# Designing a minibinder for a putative pre-16S rRNA nuclease

The target is a putative pre-16S rRNA nuclease from Actinomycetota, possibly a single domain of it.

Target sequence: MTRALGVDLGSKRIGLAVSDRSGTIASPLSVLARSKSRRHDLAEIARIARDEEAEVIVVGLPLSMNGEHGAAAKAAVKEADRLATVVDVPVEMHDERLTTVTADRSMIEADMRAPERRKVVDKVAAAIMLQAWLDSRRARGAS

Starting binder sequence: SREEEIERLKELIKKLAKQIKYLTKLAKKEPKGSKVRKLIEELIRIYEKKMKEYEREIKELEKSQ

Modelled complex:
Amino acid sequence: MTRALGVDLGSKRIGLAVSDRSGTIASPLSVLARSKSRRHDLAEIARIARDEEAEVIVVGLPLSMNGEHGAAAKAAVKEADRLATVVDVPVEMHDERLTTVTADRSMIEADMRAPERRKVVDKVAAAIMLQAWLDSRRARGAS
Amino acid sequence: SREEEIERLKELIKKLAKQIKYLTKLAKKEPKGSKVRKLIEELIRIYEKKMKEYEREIKELEKSQ
């Protein structure tokens, strides 16, 4: 059974979610405000992963519906690669195309002005992404 | 064991109910129909579906020999 940390790498904030110990249910955890230092931000993710006893980190890959990598997706891949160098657990990417959330997070982000509502969006989105990954993994690992 | 699986499912249901209660409070702070509220309600719907699935699994396990 695998405890997982879900990471939504936003441009201004990083949304975090965590699974239960059995790796079945994802819950919103917290939000990190981006600092001036990428190294600091990655170290904070690594520290949180250790504190939560995560055995895998799952990073969302924001793809378009046709699977093309835009600037956000390329940045997410690069940052996930760097995260993998500073943690002692696997880092996996999750293709968010198949999550098919009924709400468009980019439109929500653009419409928001209140900082507190942005934090709710980020960690809820991370939980939805992580939940999709957990469900997909369980379906593949039938038992 | 069957008994362990039933207990695990009951614990998952308790966790989901707690999360739904928390998320419902967050959603109510947002205007009805807002995009933020719809996102929160999406996660609530995901959890509600899982609770129903786990309740059905418990009933099936309780019926099995």
């Amino acid at each position: 059974m695998t405890r997982a940390l879900g990471v939504d790498l936003g441009s201004k904030r990083i949304g975090l979610a965590v699974s239960d110990r059995s790796g079945t249910i994802a819950s919103p955890l917290s939000v990190l405000a981006r600092s001036k230092s990428r190294r600091h931000d990655l170290a904070e993710i690594a520290r949180i992963a250790r504190d939560e006893e995560a055995e895998v980190i799952v990073v969302g890959l924001p793809l378009s519906m046709n699977g093309e990598h835009g600037a956000a997706a390329k940045a997410a891949v690069k940052e996930a690669d760097r995260l993998a160098t500073v943690v002692d657990v696997p880092v996996e990417m999750h293709d968010e195309r198949l999550t098919t959330v009924t709400a468009d997070r980019s439109m929500i982000e653009a419409d928001m002005r209140a900082p507190e509502r942005r934090k709710v969006v980020d960690k809820v989105a991370a939980a939805i992404m992580l939940q999709a990954w957990l469900d997909s993994r369980r379906a593949r690992g039938a038992s | 064991s069957r008994e362990e699986e039933i207990e695990r499912l009951k614990e998952l249901i308790k966790k989901l109910a707690k999360q739904i209660k928390y998320l419902t409070k967050l959603a109510k702070k947002e205007p009805k129909g807002s995009k933020v509220r719809k996102l929160i309600e999406e996660l609530i719907r995901i959890y509600e579906k899982k609770m129903k699935e786990y309740e059905r699994e418990i009933k099936e396990l309780e019926k099995s020999q």

Every structure and binding effect described here is a computed prediction, with no measurement behind it.

## Along the target's I108, V120 and V121

The first candidate, K35G, removes a lysine in the binder's second helix that rests against the target's M107 and I108. By the model, binding is about as likely as before, so the starting design stays the running best. Glycine only grazes the target's I108 and D111, suggesting that the lysine's contacts contribute little.

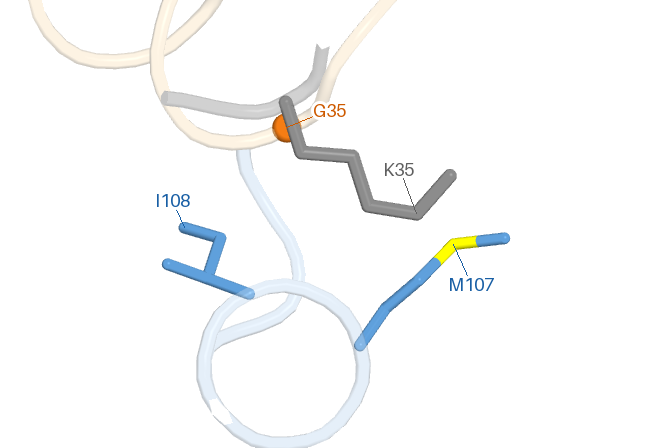
K35G beside the target's M107 and I108, with the old side chain in gray, the new one in orange and target residues in blue. In every panel, a dashed line is a polar contact in that particular model; the text follows the consensus of the predictions, so the two can differ.

L26W enlarges a first-helix leucine that touches the target's V120. The model finds this candidate less likely to bind. Tryptophan still meets V120 and gains no new partner, so the contacts leave the drop unexplained.

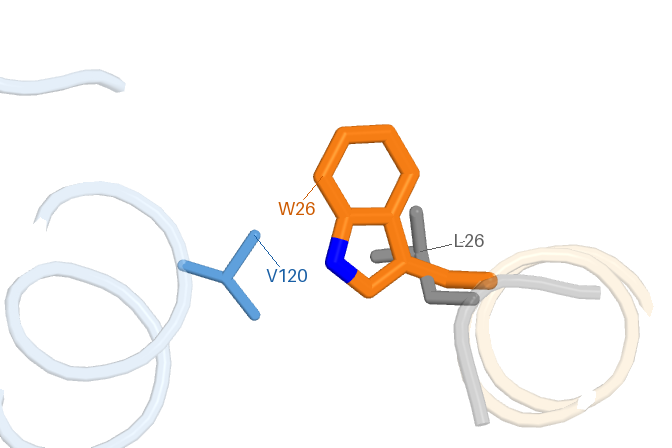
L26W with the target's V120.

Next, V36F and I40W replace second-helix residues lying against the target's V121 and V120, respectively. The predicted chance of binding falls sharply. The model cannot place the binder reliably, perhaps because the rings crowd a close fit, though either substitution could be responsible.

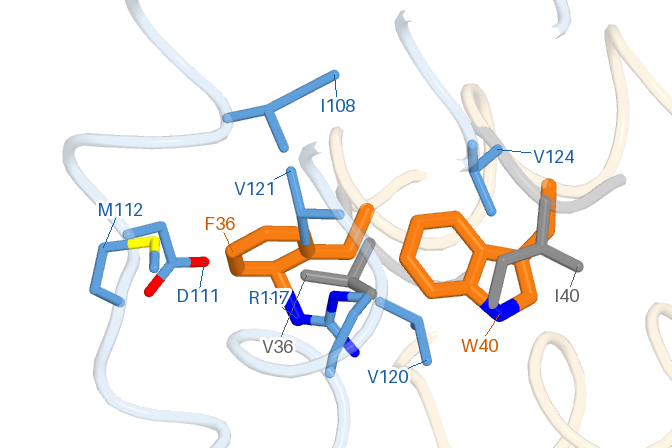
V36F and I40W near the target's R117, V120, V121 and V124.

## Around the target's T24 to P28

E30A and Y47H arrive together. The binder's E30, in the loop between its helices, forms a salt bridge with the target's R117, while its Y47 hydrogen-bonds to the backbone of target A26. This pair is less likely to bind, by the model. Histidine keeps the hydrogen bond, but alanine loses R117, and the binder's E42 leaves target I128. The broken salt bridge is a plausible cost, which new contacts with the target's D20, S27 and P28 apparently fail to repay.

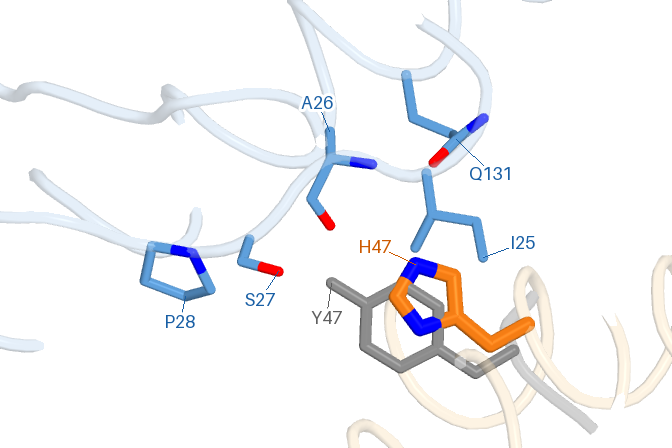
Y47H with the target's I25, A26, S27 and P28.

The binder's L16 and Y54, one on each helix, both touch the target's I25, and the next candidate carries L16F and Y54D. The model rates it much less likely to bind. Phenylalanine maintains contact with I25, whereas aspartate holds nothing steadily. Trading a ring for a short, charged group probably suits this greasy spot poorly, but the substitutions are not tested separately.

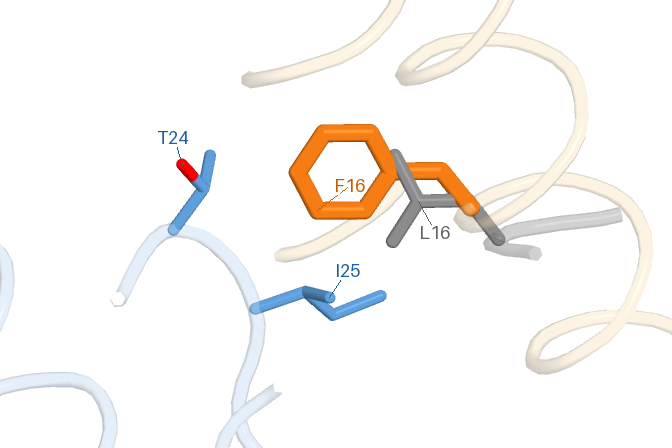
L16F beside the target's T24 and I25.

L43Y and I46H alter the middle of the second helix, where L43 sits against the target's P28, V124 and I128, and I46 also meets I128. Binding becomes far less likely in the model. No dependable bound structure emerges; these more polar rings may fit badly against a nonpolar surface.

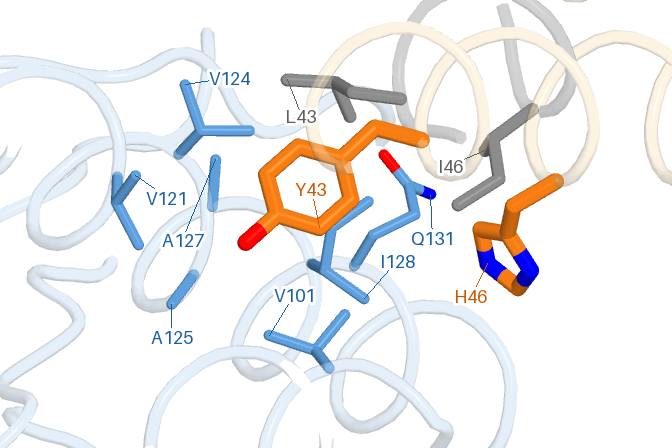
L43Y and I46H near the target's V124, A127, I128 and Q131.

Another pairing, V36A and L43K, shortens the valine touching target V121 and puts a charge in place of that same central leucine. By the model, this candidate is much less likely to bind. Its position on the target is also uncertain. Burying lysine would be costly, as could losing the valine's bulk, and their shares cannot be separated.

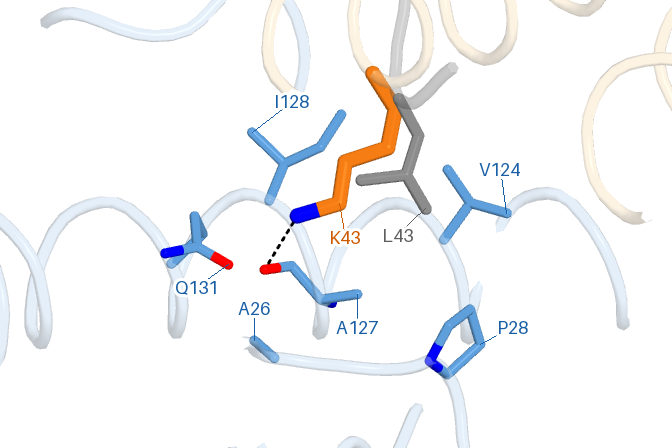
L43K near the target's P28, V124, A127 and I128.

R8H replaces a first-helix arginine that lies near the target's like-charged R138, while Y54F removes the hydroxyl from the tyrosine against target I25. Together they make the design more likely to bind, by the model, and it becomes the running best. Histidine hydrogen-bonds to the target's S22, and phenylalanine touches T24 as well as I25. Reduced repulsion, the new bond and a greasier ring could each help.

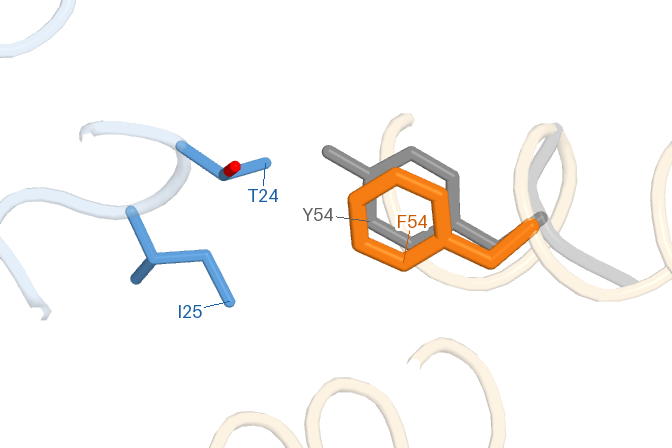
Y54F with the target's T24 and I25.

## Beside the target's T100 and I25

With H8 and F54 carried forward, the binder's E42 hydrogen-bonds to the target's T100 and leans on I128. E42D shortens it by one carbon. The predicted likelihood of binding is essentially unchanged, and E42 stays. Aspartate makes no lasting contact, which suggests these interactions are dispensable.

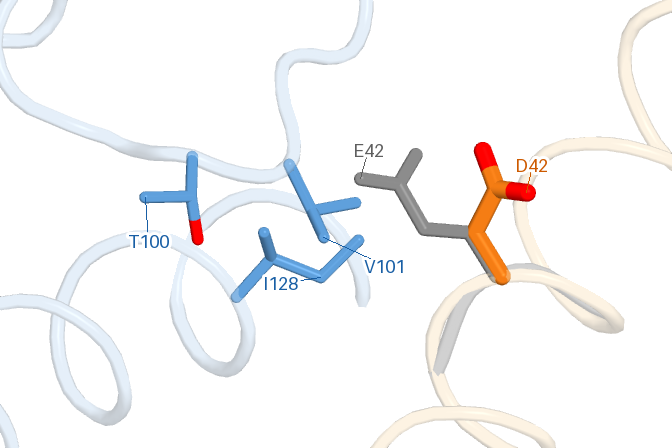
E42D near the target's T100, V101 and I128.

L16V trims the leucine next to target I25. The model sees this candidate as about equally likely to bind, so the running best stands. Valine still reaches I25, although the binder's K50 slips off target Q131. A smaller nonpolar side chain seems sufficient here.

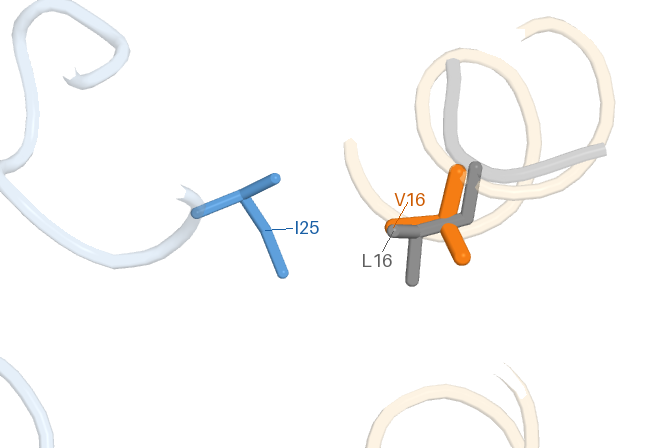
L16V with the target's I25.

L16N changes that leucine again, this time alongside K15P, which replaces a lysine just brushing the target's D20. Modelled binding becomes less likely. Proline has no stable partner, asparagine hardly reaches I25, and the binder's K50 again loses Q131, though its K35 gains a salt bridge with target D111. Proline may disturb the helix, and polar asparagine is probably a poor neighbour for isoleucine.

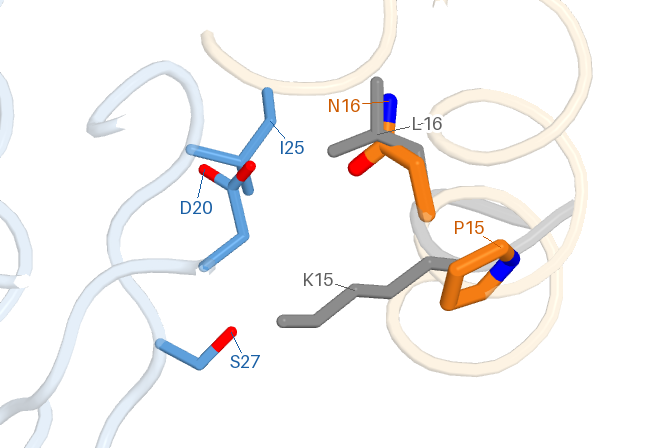
K15P and L16N near the target's D20, I25 and S27.

## The patch around the target's V124

In the running best, L39 nestles among the target's V101, V121, V124 and I128, while K50 touches target Q131 and forms a salt bridge with D135. L39V and K50T shorten both. The result is far less likely to bind, according to the model. Valine meets I108 and V124 but loses the rest of the patch, and threonine has no steady contact. Both losses may matter, despite a new salt bridge from the binder's E57 to target R138.

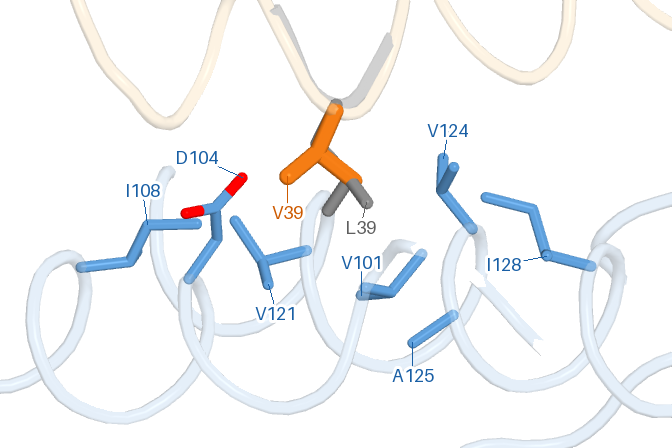
L39V among the target's V101, I108, V121, V124 and I128.

E30S and L39D remove the R117 salt-bridge partner and put an acid into the leucine's patch. The model's odds of binding drop steeply. Serine loses R117, aspartate only skims V121, V124 and I128, and the binder's H8 lets go of target S22. A charge among nonpolar side chains probably compounds the loss of the bridge.

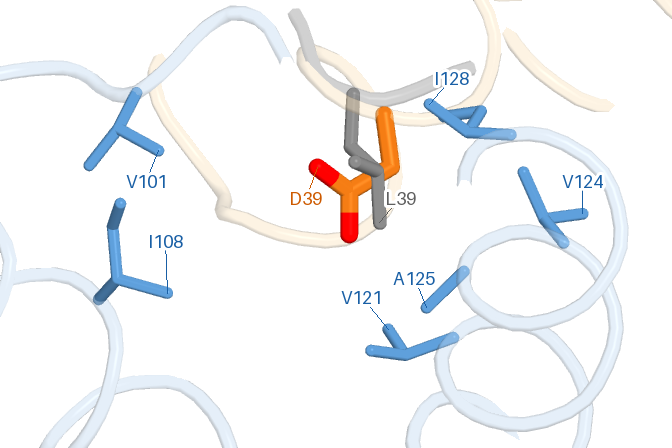
L39D among the target's V121, V124 and I128.

L39Y, on its own, sets a larger side chain into the same patch. This candidate is less likely to bind, by the model. Tyrosine keeps the target's V101, V121 and V124 and adds R105, I108 and A125, but gives up I128. Leucine's shape appears to matter more than wider reach.

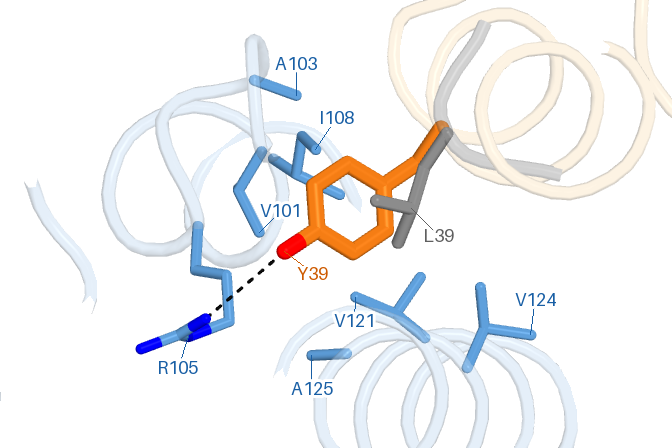
L39Y among the target's V101, R105, I108, V121, V124 and A125.

E30I and L39A make the residue facing target R117 nonpolar and cut back the leucine beside target V124. The model judges binding less likely. Isoleucine touches R117 without a salt bridge, alanine retains only V101, and the binder's K35 loses target I108. An underfilled patch and a missing charge pair are both reasonable explanations.

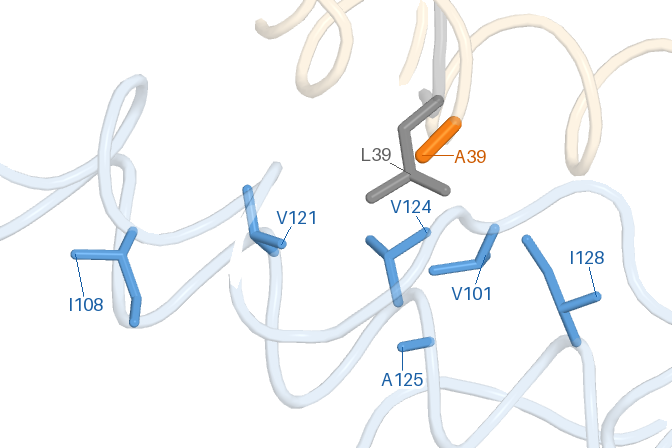
L39A near the target's V101, V121, V124 and I128.

## Near the target's R117 and D20

E30K reverses the charge of the glutamate paired with target R117. By the model, the binder is now less likely to bind. Lysine makes only faint contact with R117 and V120, and the binder's E42 loses its bond to target T100. Made alone, this substitution supports a preference for negative charge here, consistent with the earlier alanine, serine and isoleucine candidates.

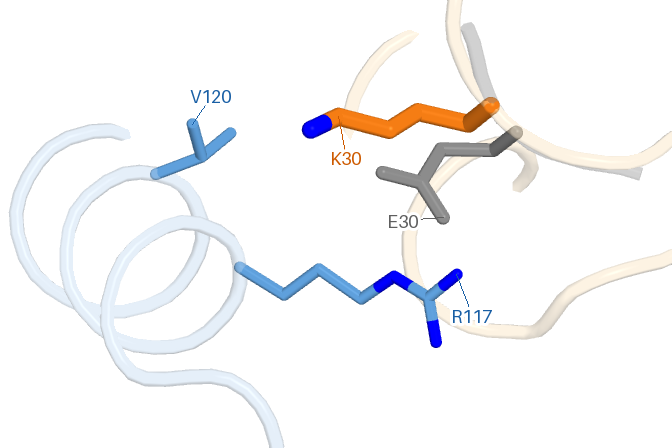
E30K with the target's R117 and V120.

K15L replaces the first-helix lysine that makes glancing contact with target D20. The model finds this candidate more likely to bind, making it the running best. Leucine settles against the target's I25, and the binder's Y22 gains a hydrogen bond to target K123, while its F54 loses T24. Extra nonpolar cover for I25 is probably worth more than the lysine's loose contact.

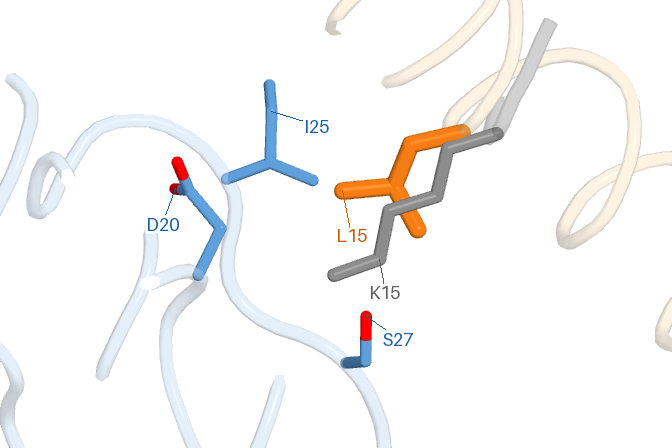
K15L near the target's D20, I25 and S27.

## What this target wants

The best design overall carries R8H, K15L and Y54F. It has a confidently predicted interface and, by the model, is far more likely to bind than the starting design.

Final binder sequence: SREEEIEHLKELIKLLAKQIKYLTKLAKKEPKGSKVRKLIEELIRIYEKKMKEFEREIKELEKSQ

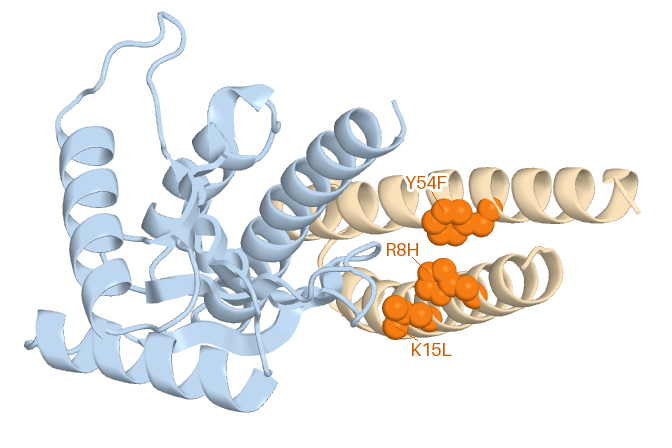
The final complex, with the target in pale blue, the binder in pale orange and side chains that differ from the start as orange spheres.

The predictions favor aliphatic side chains at binder positions 36, 39, 40, 43 and 46, covering the target's P28, V120, V121, V124 and I128. Leucine at 39 has the most direct support; the others change only in pairs. Around the target's T24 and I25, they favor a nonpolar cluster of binder L12, L15, leucine or valine at 16, and F54.

Among polar contacts, the clearest predicted preference is for binder E30 opposite target R117. The best design also pairs its H8 with target S22, Y22 with K123, Y47 with the A26 backbone, K50 with D135 and E57 with R138, though none is tested alone. Binder positions 35 and 42 appear more forgiving.

The predictions argue against tryptophan at binder position 26, proline within the first helix, positive charge facing target R117, and bulky rings or charges in the aliphatic patch around target V124.